Nanobody design review: a DUF2141 domain-containing protein

The target is a DUF2141 domain-containing protein from Putridiphycobacter roseus, and the sequence used may cover only one domain of it.

Target sequence: MSLSFGQLKGEIATDKRPLLQPFDFEIVGSKNAILVFNITVNEKGDVVTCELDKMATTGYSTPNMVKGKNKIKAELKFVADTMYPQFHRGTVTITVQKAD

The site is made of loops that mix hydrophobic side chains and prolines with a few charged residues. The binder is a nanobody of 118 residues.

Starting design: QVKLEESGGGLVQAGGSLRLSCAASGRTFSIYFMGWFRQTPGKERELVAAIRWDSGSTHYADSVKGRFTISRDNAKSTVYLQMNSLKPEDTAVYYCAALLEDDPYLYWGPGTQVTVSS

Modelled complex:
């Protein structure tokens, strides 16, 4: 099933900056949650800042936040090009599904 | 789902030209842009050129501006890359890529080798 741009918002989404590799916006965690992270991406396509947006997040827990943040830093990668800003901003929404 | 197939790669002397083609099949009605990336060993794929499917607006990496021209044939769901004044540093595997309107993930072709000898 194709991923939608709805999990990505901000300048990155408006500019339709593509992902360089697949990214799963869902994780399994300790409780159901919707985690929203503010990110910046450099010209090389790497996420260089990643901070939770507490106002937009529901169902927060520290384990879920750490898991989501680490996944973003390890796996989220965008196309590199000088047409994109040096500090390309957006948000990433991670859905956490409680394990049964 | 979109399937991409490249052709036109090969060996060419510096200063020469090649034309790459990429045919798309499947759900081509949703294409936002198509383009070309290239990759050398040990490096990440880099964008070379892209064309907006509806408007025909083009974008080029600085390293190829003035030498490469991207074009499209919407009726054939095909994108072309005309590569002129080739240099040894243009040697790479060239990948066709497509971005669909509703999917932030690029669809990739299998790649075609371009080798520019001095």
């Amino acid at each position: 099933m194709s991923l939608s741009f709805g999990q990505l918002k901000g300048e990155i989404a408006t500019d339709k900056r593509p992902l360089l590799q697949p990214f799963d916006f869902e994780i399994v965690g300790s409780k159901n949650a919707i985690l929203v992270f503010n990110i910046t991406v450099n010209e090389k396509g790497d996420v260089v800042t990643c901070e939770l947006d507490k106002m937009a997040t529901t169902g927060y827990s520290t384990p879920n936040m750490v898991k989501g943040k680490n996944k973003i830093k390890a796996e989220l990668k965008f196309v590199a090009d000088t047409m994109y800003p040096q500090f390309h901003r957006g948000t990433v929404t991670i859905t956490v599904q409680k394990a049964d | 789902q979109v399937k991409l197939e490249e052709s036109g790669g090969g060996l060419v002397q510096a200063g020469g030209s090649l034309r790459l083609s990429c045919a798309a099949s499947g759900r081509t009605f949703s294409i936002y842009f198509m383009g070309w990336f290239r990759q050398t060993p040990g490096k990440e794929r880099e964008l070379v050129a892209a064309i907006r499917w509806d408007s025909g607006s083009t974008h080029y990496a600085d390293s190829v501006k003035g030498r490469f021209t991207i074009s499209r044939d919407n009726a054939k769901s095909t994108v072309y890359l005309q590569m002129n004044s080739l240099k040894p540093e243009d040697t790479a595997v060239y990948y066709c890529a497509a971005l669909l309107e509703d999917d932030p993930y690029l669809y990739w072709g299998p790649g075609t080798q371009v080798t520019v000898s001095s």

All structures and outcomes here come from computational prediction, and none has been measured. Residues are numbered sequentially along each chain, not by an antibody scheme, and every substitution is in the binder.

At the start, the binder's CDR3 loop lies against target S4, F5, L8, K16, P18, L19 and P22 and hydrogen-bonds to S2. CDR1 also meets target K16 and P18, while CDR2 reaches D81 and M83. The framework rests against target L20, V79 and D81 and forms a salt bridge with K77. Each mutant is built on and compared with the baseline, the best design up to that point.

1. P104T replaces a CDR3 proline that nestles against target S4, F5, L8 and L19 and shares a backbone hydrogen bond with L19. The predicted outcome is a large loss of binding, and the starting design remains the baseline. The mutant has no reliable placement on the target. Proline probably supplies both a compact nonpolar surface and a backbone restraint, which the polar, branched threonine does not reproduce.

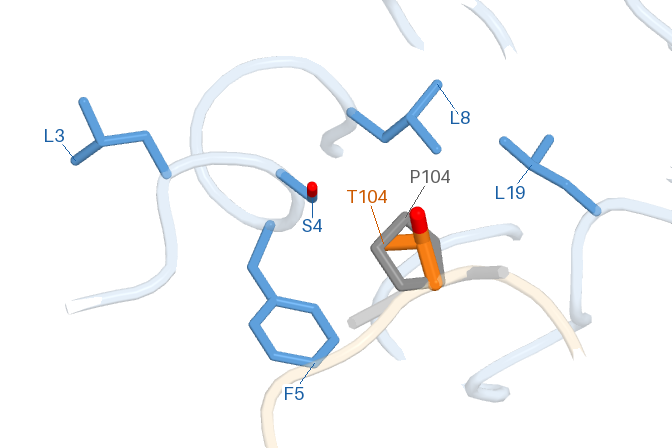
P104T near target F5, L8 and L19, with the old side chain in gray, the new one in orange and target residues in blue. In every panel, a dashed line is a polar contact in that particular model; some don't hold up in repeat predictions, and the text doesn't count them.

2. L106I alters the CDR3 leucine that rests on target P18. As long as it is included, the binder is expected to fall far short of the baseline, so leucine stays. The modelled complex is too uncertain to show new contacts. Isoleucine has the same size and similar hydrophobicity but branches closer to the backbone, which suggests that shape matters here.

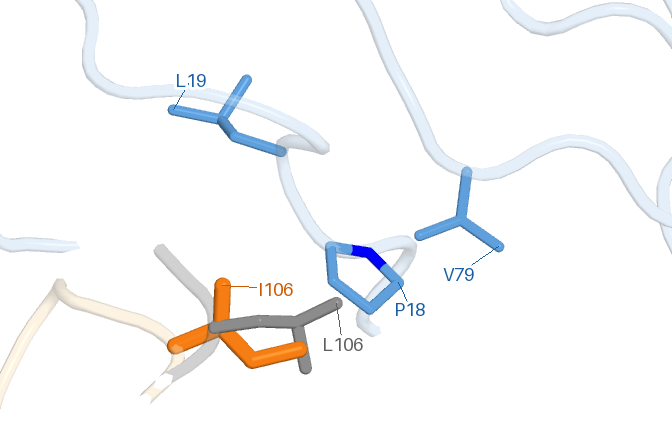
L106I overlaid on the baseline pose, beside target P18, L19 and V79.

3. L106E puts a carboxylate in place of the same leucine over target P18. The mutant is predicted to bind far more loosely than the baseline and is dropped. No dependable binding mode emerges. A proline ring offers a charge no partner, so glutamate would probably give up water without compensation.

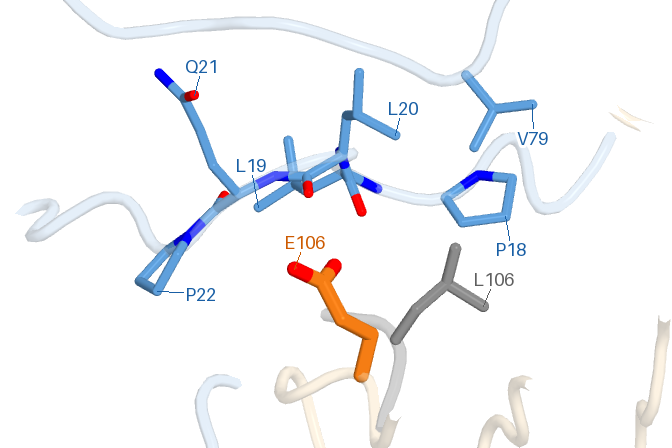
L106E overlaid on the baseline pose, with target P18 through P22 and V79.

4. Y105D exchanges the CDR3 tyrosine lying against target P22 for a short acidic residue. Carrying it, the modelled complex appears much less stable than the baseline, and the substitution is discarded. Aspartate's contacts cannot be assigned. Its charge may be poorly suited to the uncharged target surface around P22.

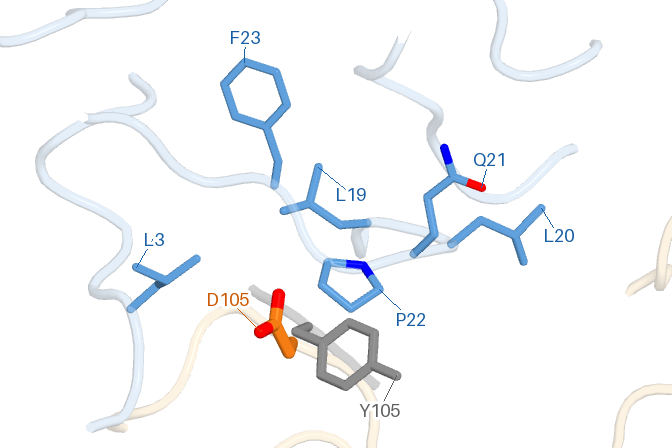
Y105D overlaid on the baseline pose, near target L19, P22 and F23.

5. L106M gives the binder a flexible, unbranched side chain where leucine meets target P18. The computed result is a steep decline in binding, leaving the baseline unchanged. The mutant's position on the target is unresolved. Since isoleucine and methionine both fare badly, as glutamate does, hydrophobicity alone seems insufficient, and leucine's particular shape is the likely requirement.

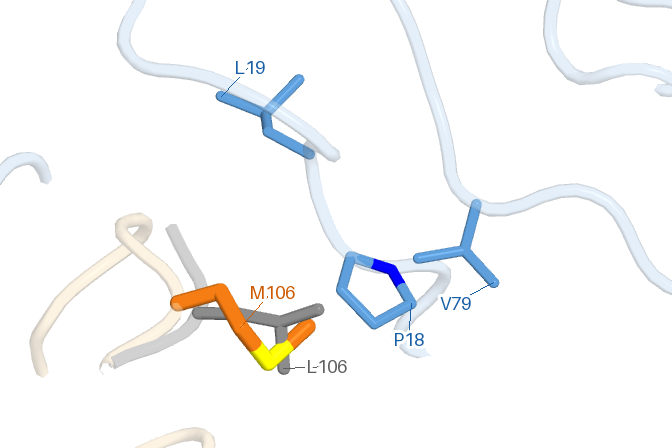
L106M overlaid on the baseline pose, next to target P18, L19 and V79.

6. Y32E replaces the CDR1 tyrosine that leans on target K16. With it, predicted binding ranks far below the baseline, and tyrosine is kept. Glutamate could in principle pair with lysine, but no trustworthy complex supports such a bridge. The ring probably gives the lysine's hydrocarbon stem a broad surface that an opposite charge cannot replace.

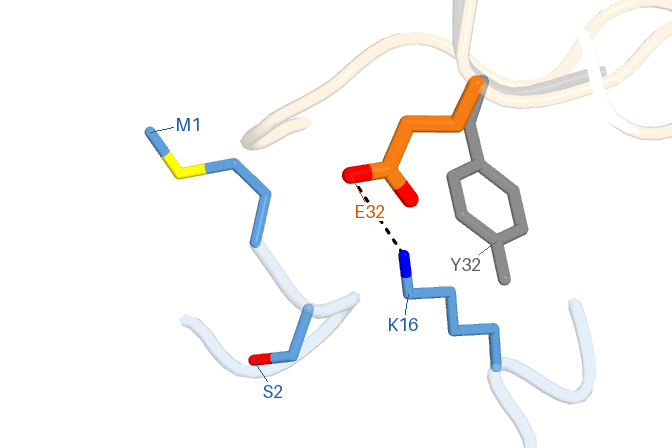
Y32E with target M1, S2 and K16.

7. E101Y swaps a CDR3 glutamate that only grazes target F5 and K16 for tyrosine. The outcome is a predicted gain in binding, and this mutant becomes the baseline. Tyrosine touches the same residues just as lightly, so its own contacts do not explain the gain. Elsewhere in this model, binder L99 also reaches target F5, and binder Y105 hydrogen-bonds to the backbone of target F23, which may reflect a small adjustment of the loop.

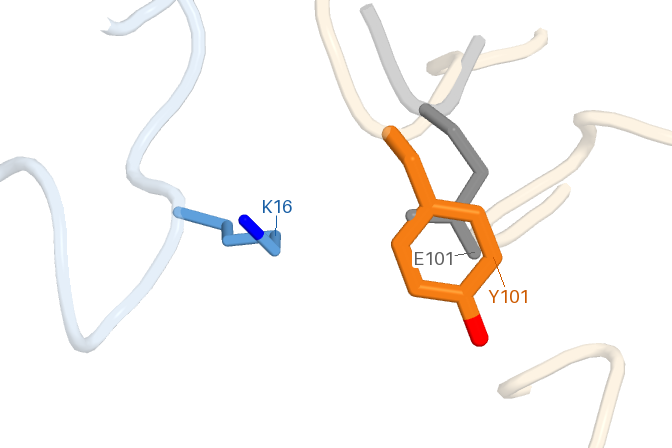
E101Y beside target K16.

8. D102M places methionine at a CDR3 position where aspartate skims target S4 and F5. With methionine present, the binder is expected to underperform the baseline by a wide margin, so aspartate is retained. No credible docking is found, and the light original contacts do not account for so large a loss. Aspartate may help shape the turn or keep it favorably hydrated.

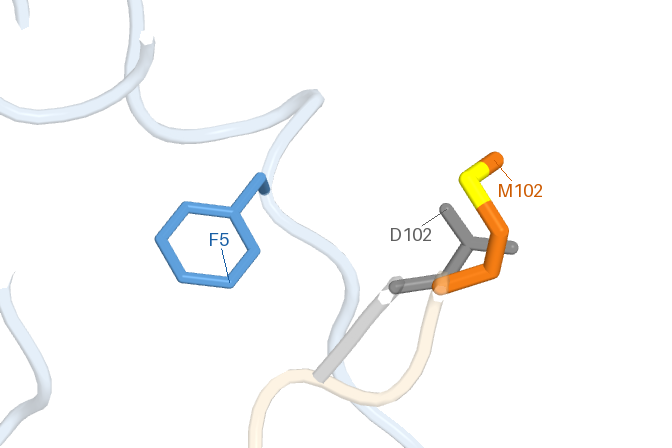
D102M overlaid on the baseline pose, near target F5.

9. Y32S shrinks the CDR1 tyrosine against target K16 to a serine. Binding is predicted to be much weaker than in the baseline, and the mutant is set aside. Its interface is too uncertain to read. Serine keeps a hydroxyl but, like glutamate, lacks the ring, which strengthens the inference that the lysine needs a broad surface to lie against.

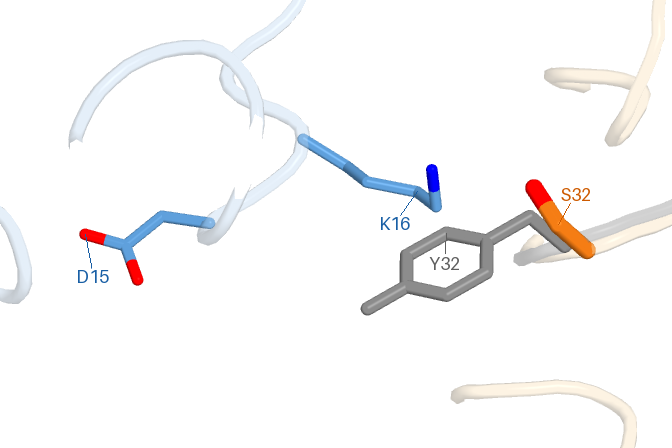
Y32S overlaid on the baseline pose, with target D15 and K16.

10. L99P, D103G and P104W change CDR3 together. In the baseline, binder L99 covers target F5, K16 and P18, and binder D103 brushes target S4 and F5. Binder P104 contacts target F5, L8 and L19 and bonds to the L19 backbone. The computed complex appears far less stable, and none of the substitutions is kept. No clear binding geometry remains. Moving a proline, adding a glycine and introducing a bulky indole could each disturb the loop, and their effects cannot be separated.

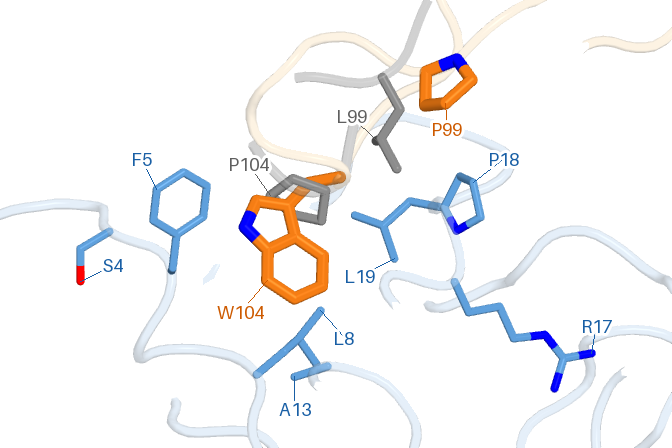
P104W and L99P among target F5, L8, P18 and L19.

11. Y105N puts a small neutral amide in place of the tyrosine that lies against target L19 and P22 and hydrogen-bonds to the F23 backbone. The predicted effect on binding is an improvement, and the baseline now carries E101Y and Y105N. Asparagine makes only glancing contact with target L19, Q21, P22 and F23, but binder D102 gains a backbone-to-backbone hydrogen bond with target G6. The smaller residue may let CDR3 settle differently. Aspartate is similar in size and fared badly on an earlier baseline, so neutrality probably matters too.

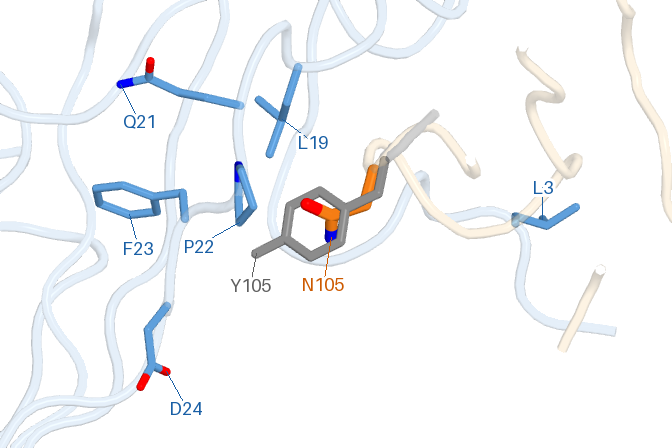
Y105N with target L19, Q21, P22 and F23.

12. N105I makes that position hydrophobic, replacing the asparagine at the edge of target L19, Q21, P22 and F23. With isoleucine, the binder is predicted to rank far below the baseline, so asparagine stays. The mutant cannot be placed with confidence. Being uncharged and smaller than tyrosine is apparently not enough, and branching next to the backbone may hinder a conformation that asparagine allows.

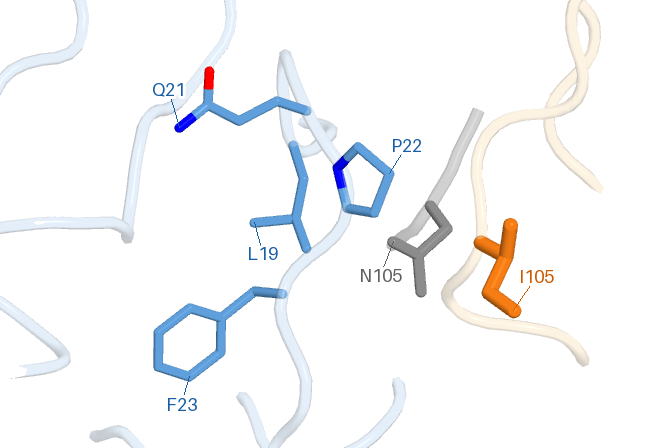
N105I overlaid on the baseline pose, beside target L19, Q21, P22 and F23.

13. S30H, Y32E and H59V span CDR1 and CDR2. Binder S30 has no persistent target contact, Y32 leans on target K16, and H59 sits against target D81 and M83 while hydrogen-bonding to D81. The outcome is a large predicted loss of binding, and the baseline holds. New contacts cannot be established. Valine's side chain cannot make histidine's hydrogen bond, but Y32E is already damaging alone and could be enough to explain the loss.

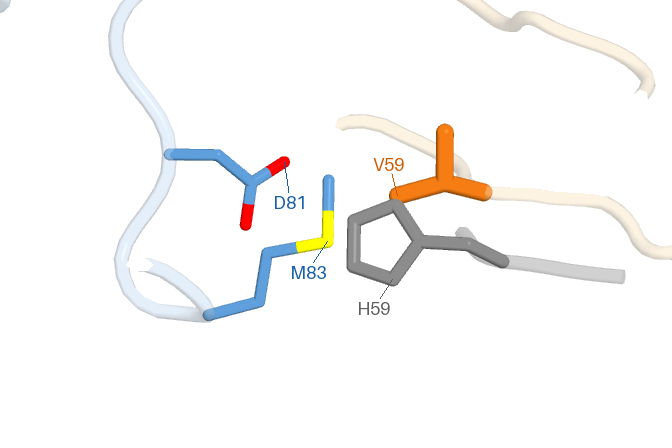
H59V near target D81 and M83.

14. L99I shifts the branch point of the CDR3 leucine that contacts target F5, K16 and P18. As long as it carries this substitution, the binder is expected to trail the baseline badly, and leucine is retained. The prediction yields no settled complex. As at binder position 106, an isomer is a poor stand-in, probably because the packing or the local backbone depends on leucine's geometry.

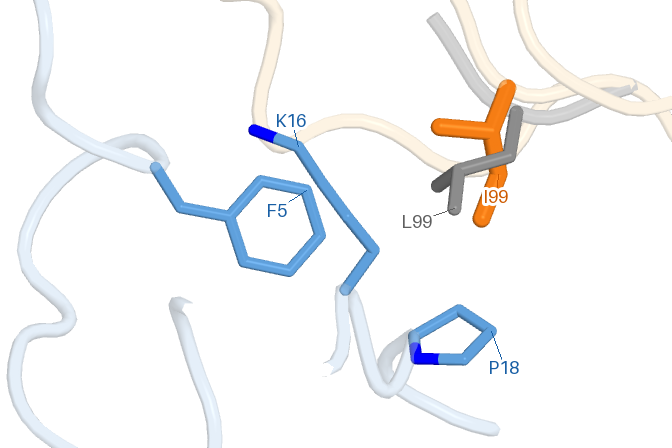
L99I overlaid on the baseline pose, with target F5, K16 and P18.

15. Y32W, L100F and L106Y each introduce a larger, aromatic side chain. Binder Y32 meets target K16, L100 in CDR3 just reaches target F5, and L106 rests on target P18. The mutant is predicted to bind far more loosely than the baseline and is not carried forward. Its arrangement on the target is uncertain. L106Y is a plausible cause, given the other results at that position, but no substitution is isolated here.

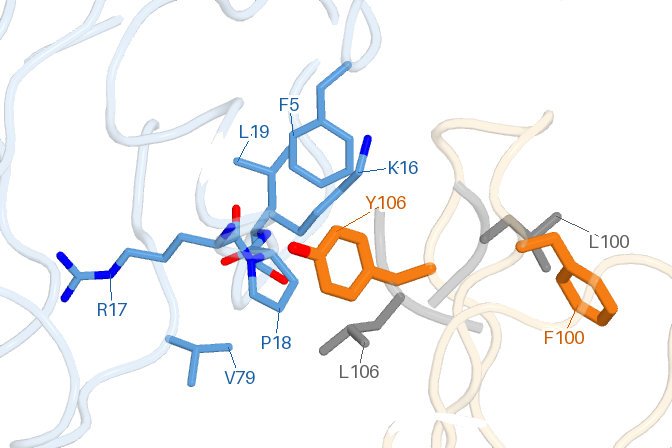
L106Y and L100F overlaid on the baseline pose, near target F5, K16, P18 and V79.

16. F29S, L100F and Y101E combine a CDR1 substitution with two in CDR3, one restoring the original glutamate. Binder F29 has no lasting target contact, L100 grazes target F5, and Y101 now makes a backbone hydrogen bond to target K16. Carrying these, the modelled complex appears more stable and becomes the baseline. The contacts offer no explanation: S29 still has no regular partner, F100 only grazes target F5, and E101 keeps the backbone bond. Glutamate may complement the nearby lysine's charge, but the gain can be assigned only to the set.

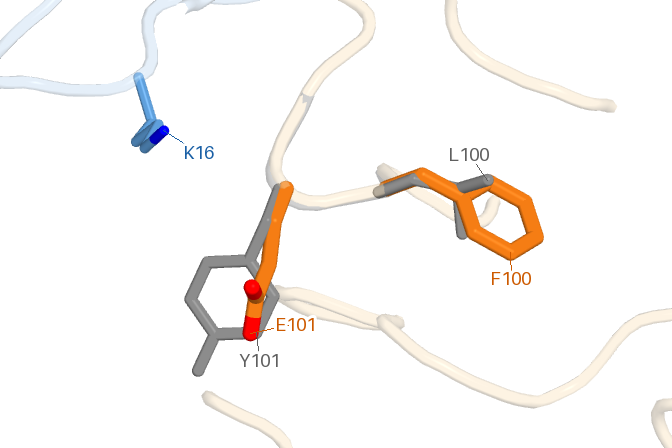
Y101E and L100F with target K16.

17. Y32F, H59Y and L99E are made together. Binder Y32 contacts target K16, H59 bonds to target D81 and touches M83, and L99 covers target F5, K16 and P18. The computed result is a sharp decline in binding, and the baseline is unchanged. There is no reliable interface to inspect. A charge at the sensitive position 99 is a likely contributor, so this mutant does not show whether binder Y32 needs its hydroxyl.

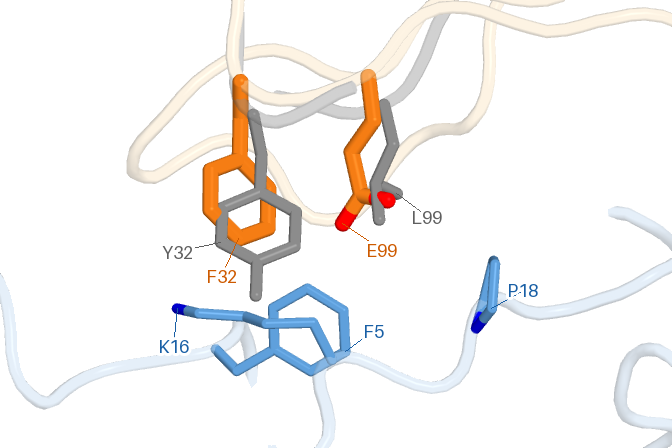
L99E and Y32F overlaid on the baseline pose, beside target F5, K16 and P18.

18. F33E, H59F and E101D alter one residue in each CDR. Binder F33 lies on target P18, H59 engages target D81 and M83, and E101 has its backbone bond to target K16. With these, predicted binding ranks far below the baseline, and all are discarded. The binding mode is undetermined. Putting a charge against the proline and removing the hydrogen-bonding group beside the aspartate are both plausible costs, though neither is tested alone.

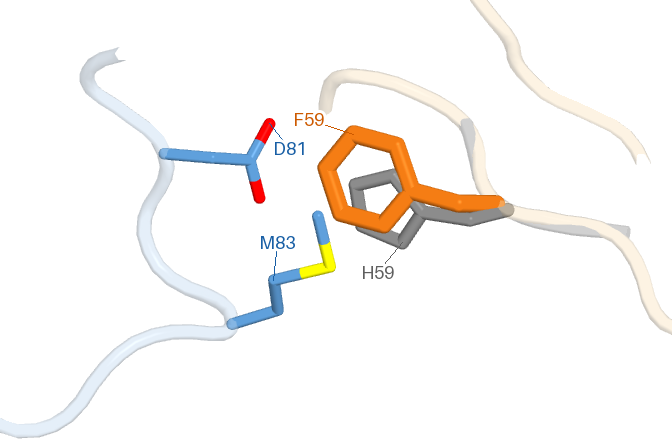
H59F overlaid on the baseline pose, next to target D81 and M83.

19. P104S puts serine in place of the proline that fits against target F5, L8 and L19 and bonds to the L19 backbone. The outcome is a predicted loss of binding, so proline stays. Serine keeps the backbone hydrogen bond and the contact with target F5 but loses the packing against L8 and L19. Together with P104T, this suggests that the ring's nonpolar fit matters beyond the backbone bond.

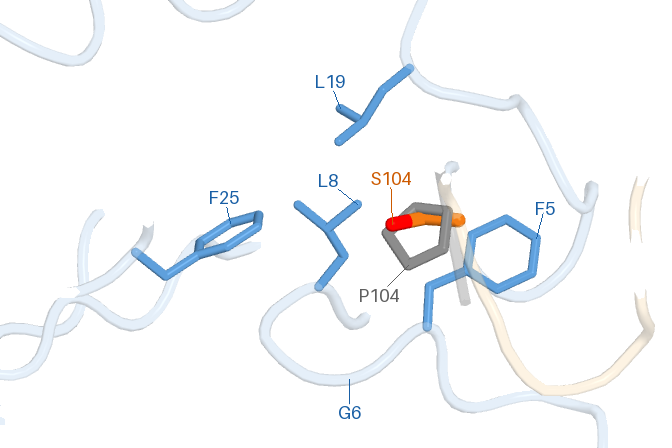
P104S among target F5, G6, L8 and L19.

The best design overall is mutant 16. It differs from the start by F29S, L100F and Y105N, with position 101 back at glutamate. It is predicted to bind far better than the starting design, and its interface is modelled with confidence.

Final design: QVKLEESGGGLVQAGGSLRLSCAASGRTSSIYFMGWFRQTPGKERELVAAIRWDSGSTHYADSVKGRFTISRDNAKSTVYLQMNSLKPEDTAVYYCAALFEDDPNLYWGPGTQVTVSS

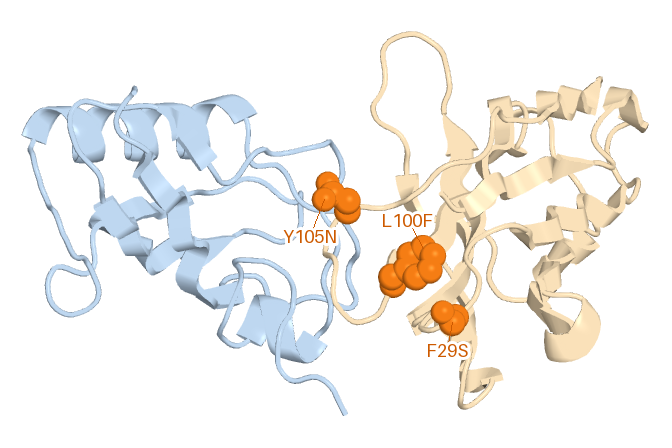
The whole final complex, with the target in pale blue, the binder in pale orange and side chains that differ from the start as orange spheres.

The predictions favor a binder that covers target F5, L8, K16, P18 and L19 with closely fitted, largely nonpolar side chains. In CDR3, that means leucine at 99 against target F5, K16 and P18, proline at 104 against target F5, L8 and L19, and leucine at 106 against target P18. In CDR1, it means tyrosine at 32 against target K16 and probably phenylalanine at 33 against target P18. Backbone hydrogen bonds secure the loop, running from binder E101, D102 and P104 to target K16, G6 and L19 respectively.

On the other part of the site, binder H59 hydrogen-bonds to target D81 and contacts M83. Histidine is the prudent choice there, although it is replaced only in combinations. In the binder's framework, F37 meets target V79, L47 meets target D81, and E44 touches target L20 and forms a salt bridge with target K77. No mutant tests these framework positions.

The predicted gains come from substitutions outside the nonpolar core: asparagine at 105, tyrosine at 101 on the starting background, and later S29, F100 and E101 as a set. Light contact does not make a position free to change, as D102M and N105I show. The predictions disfavor acidic residues at binder positions 32, 105 and 106, loss of the ring at 32 or 104, and even conservative replacements for the leucines at 99 and 106.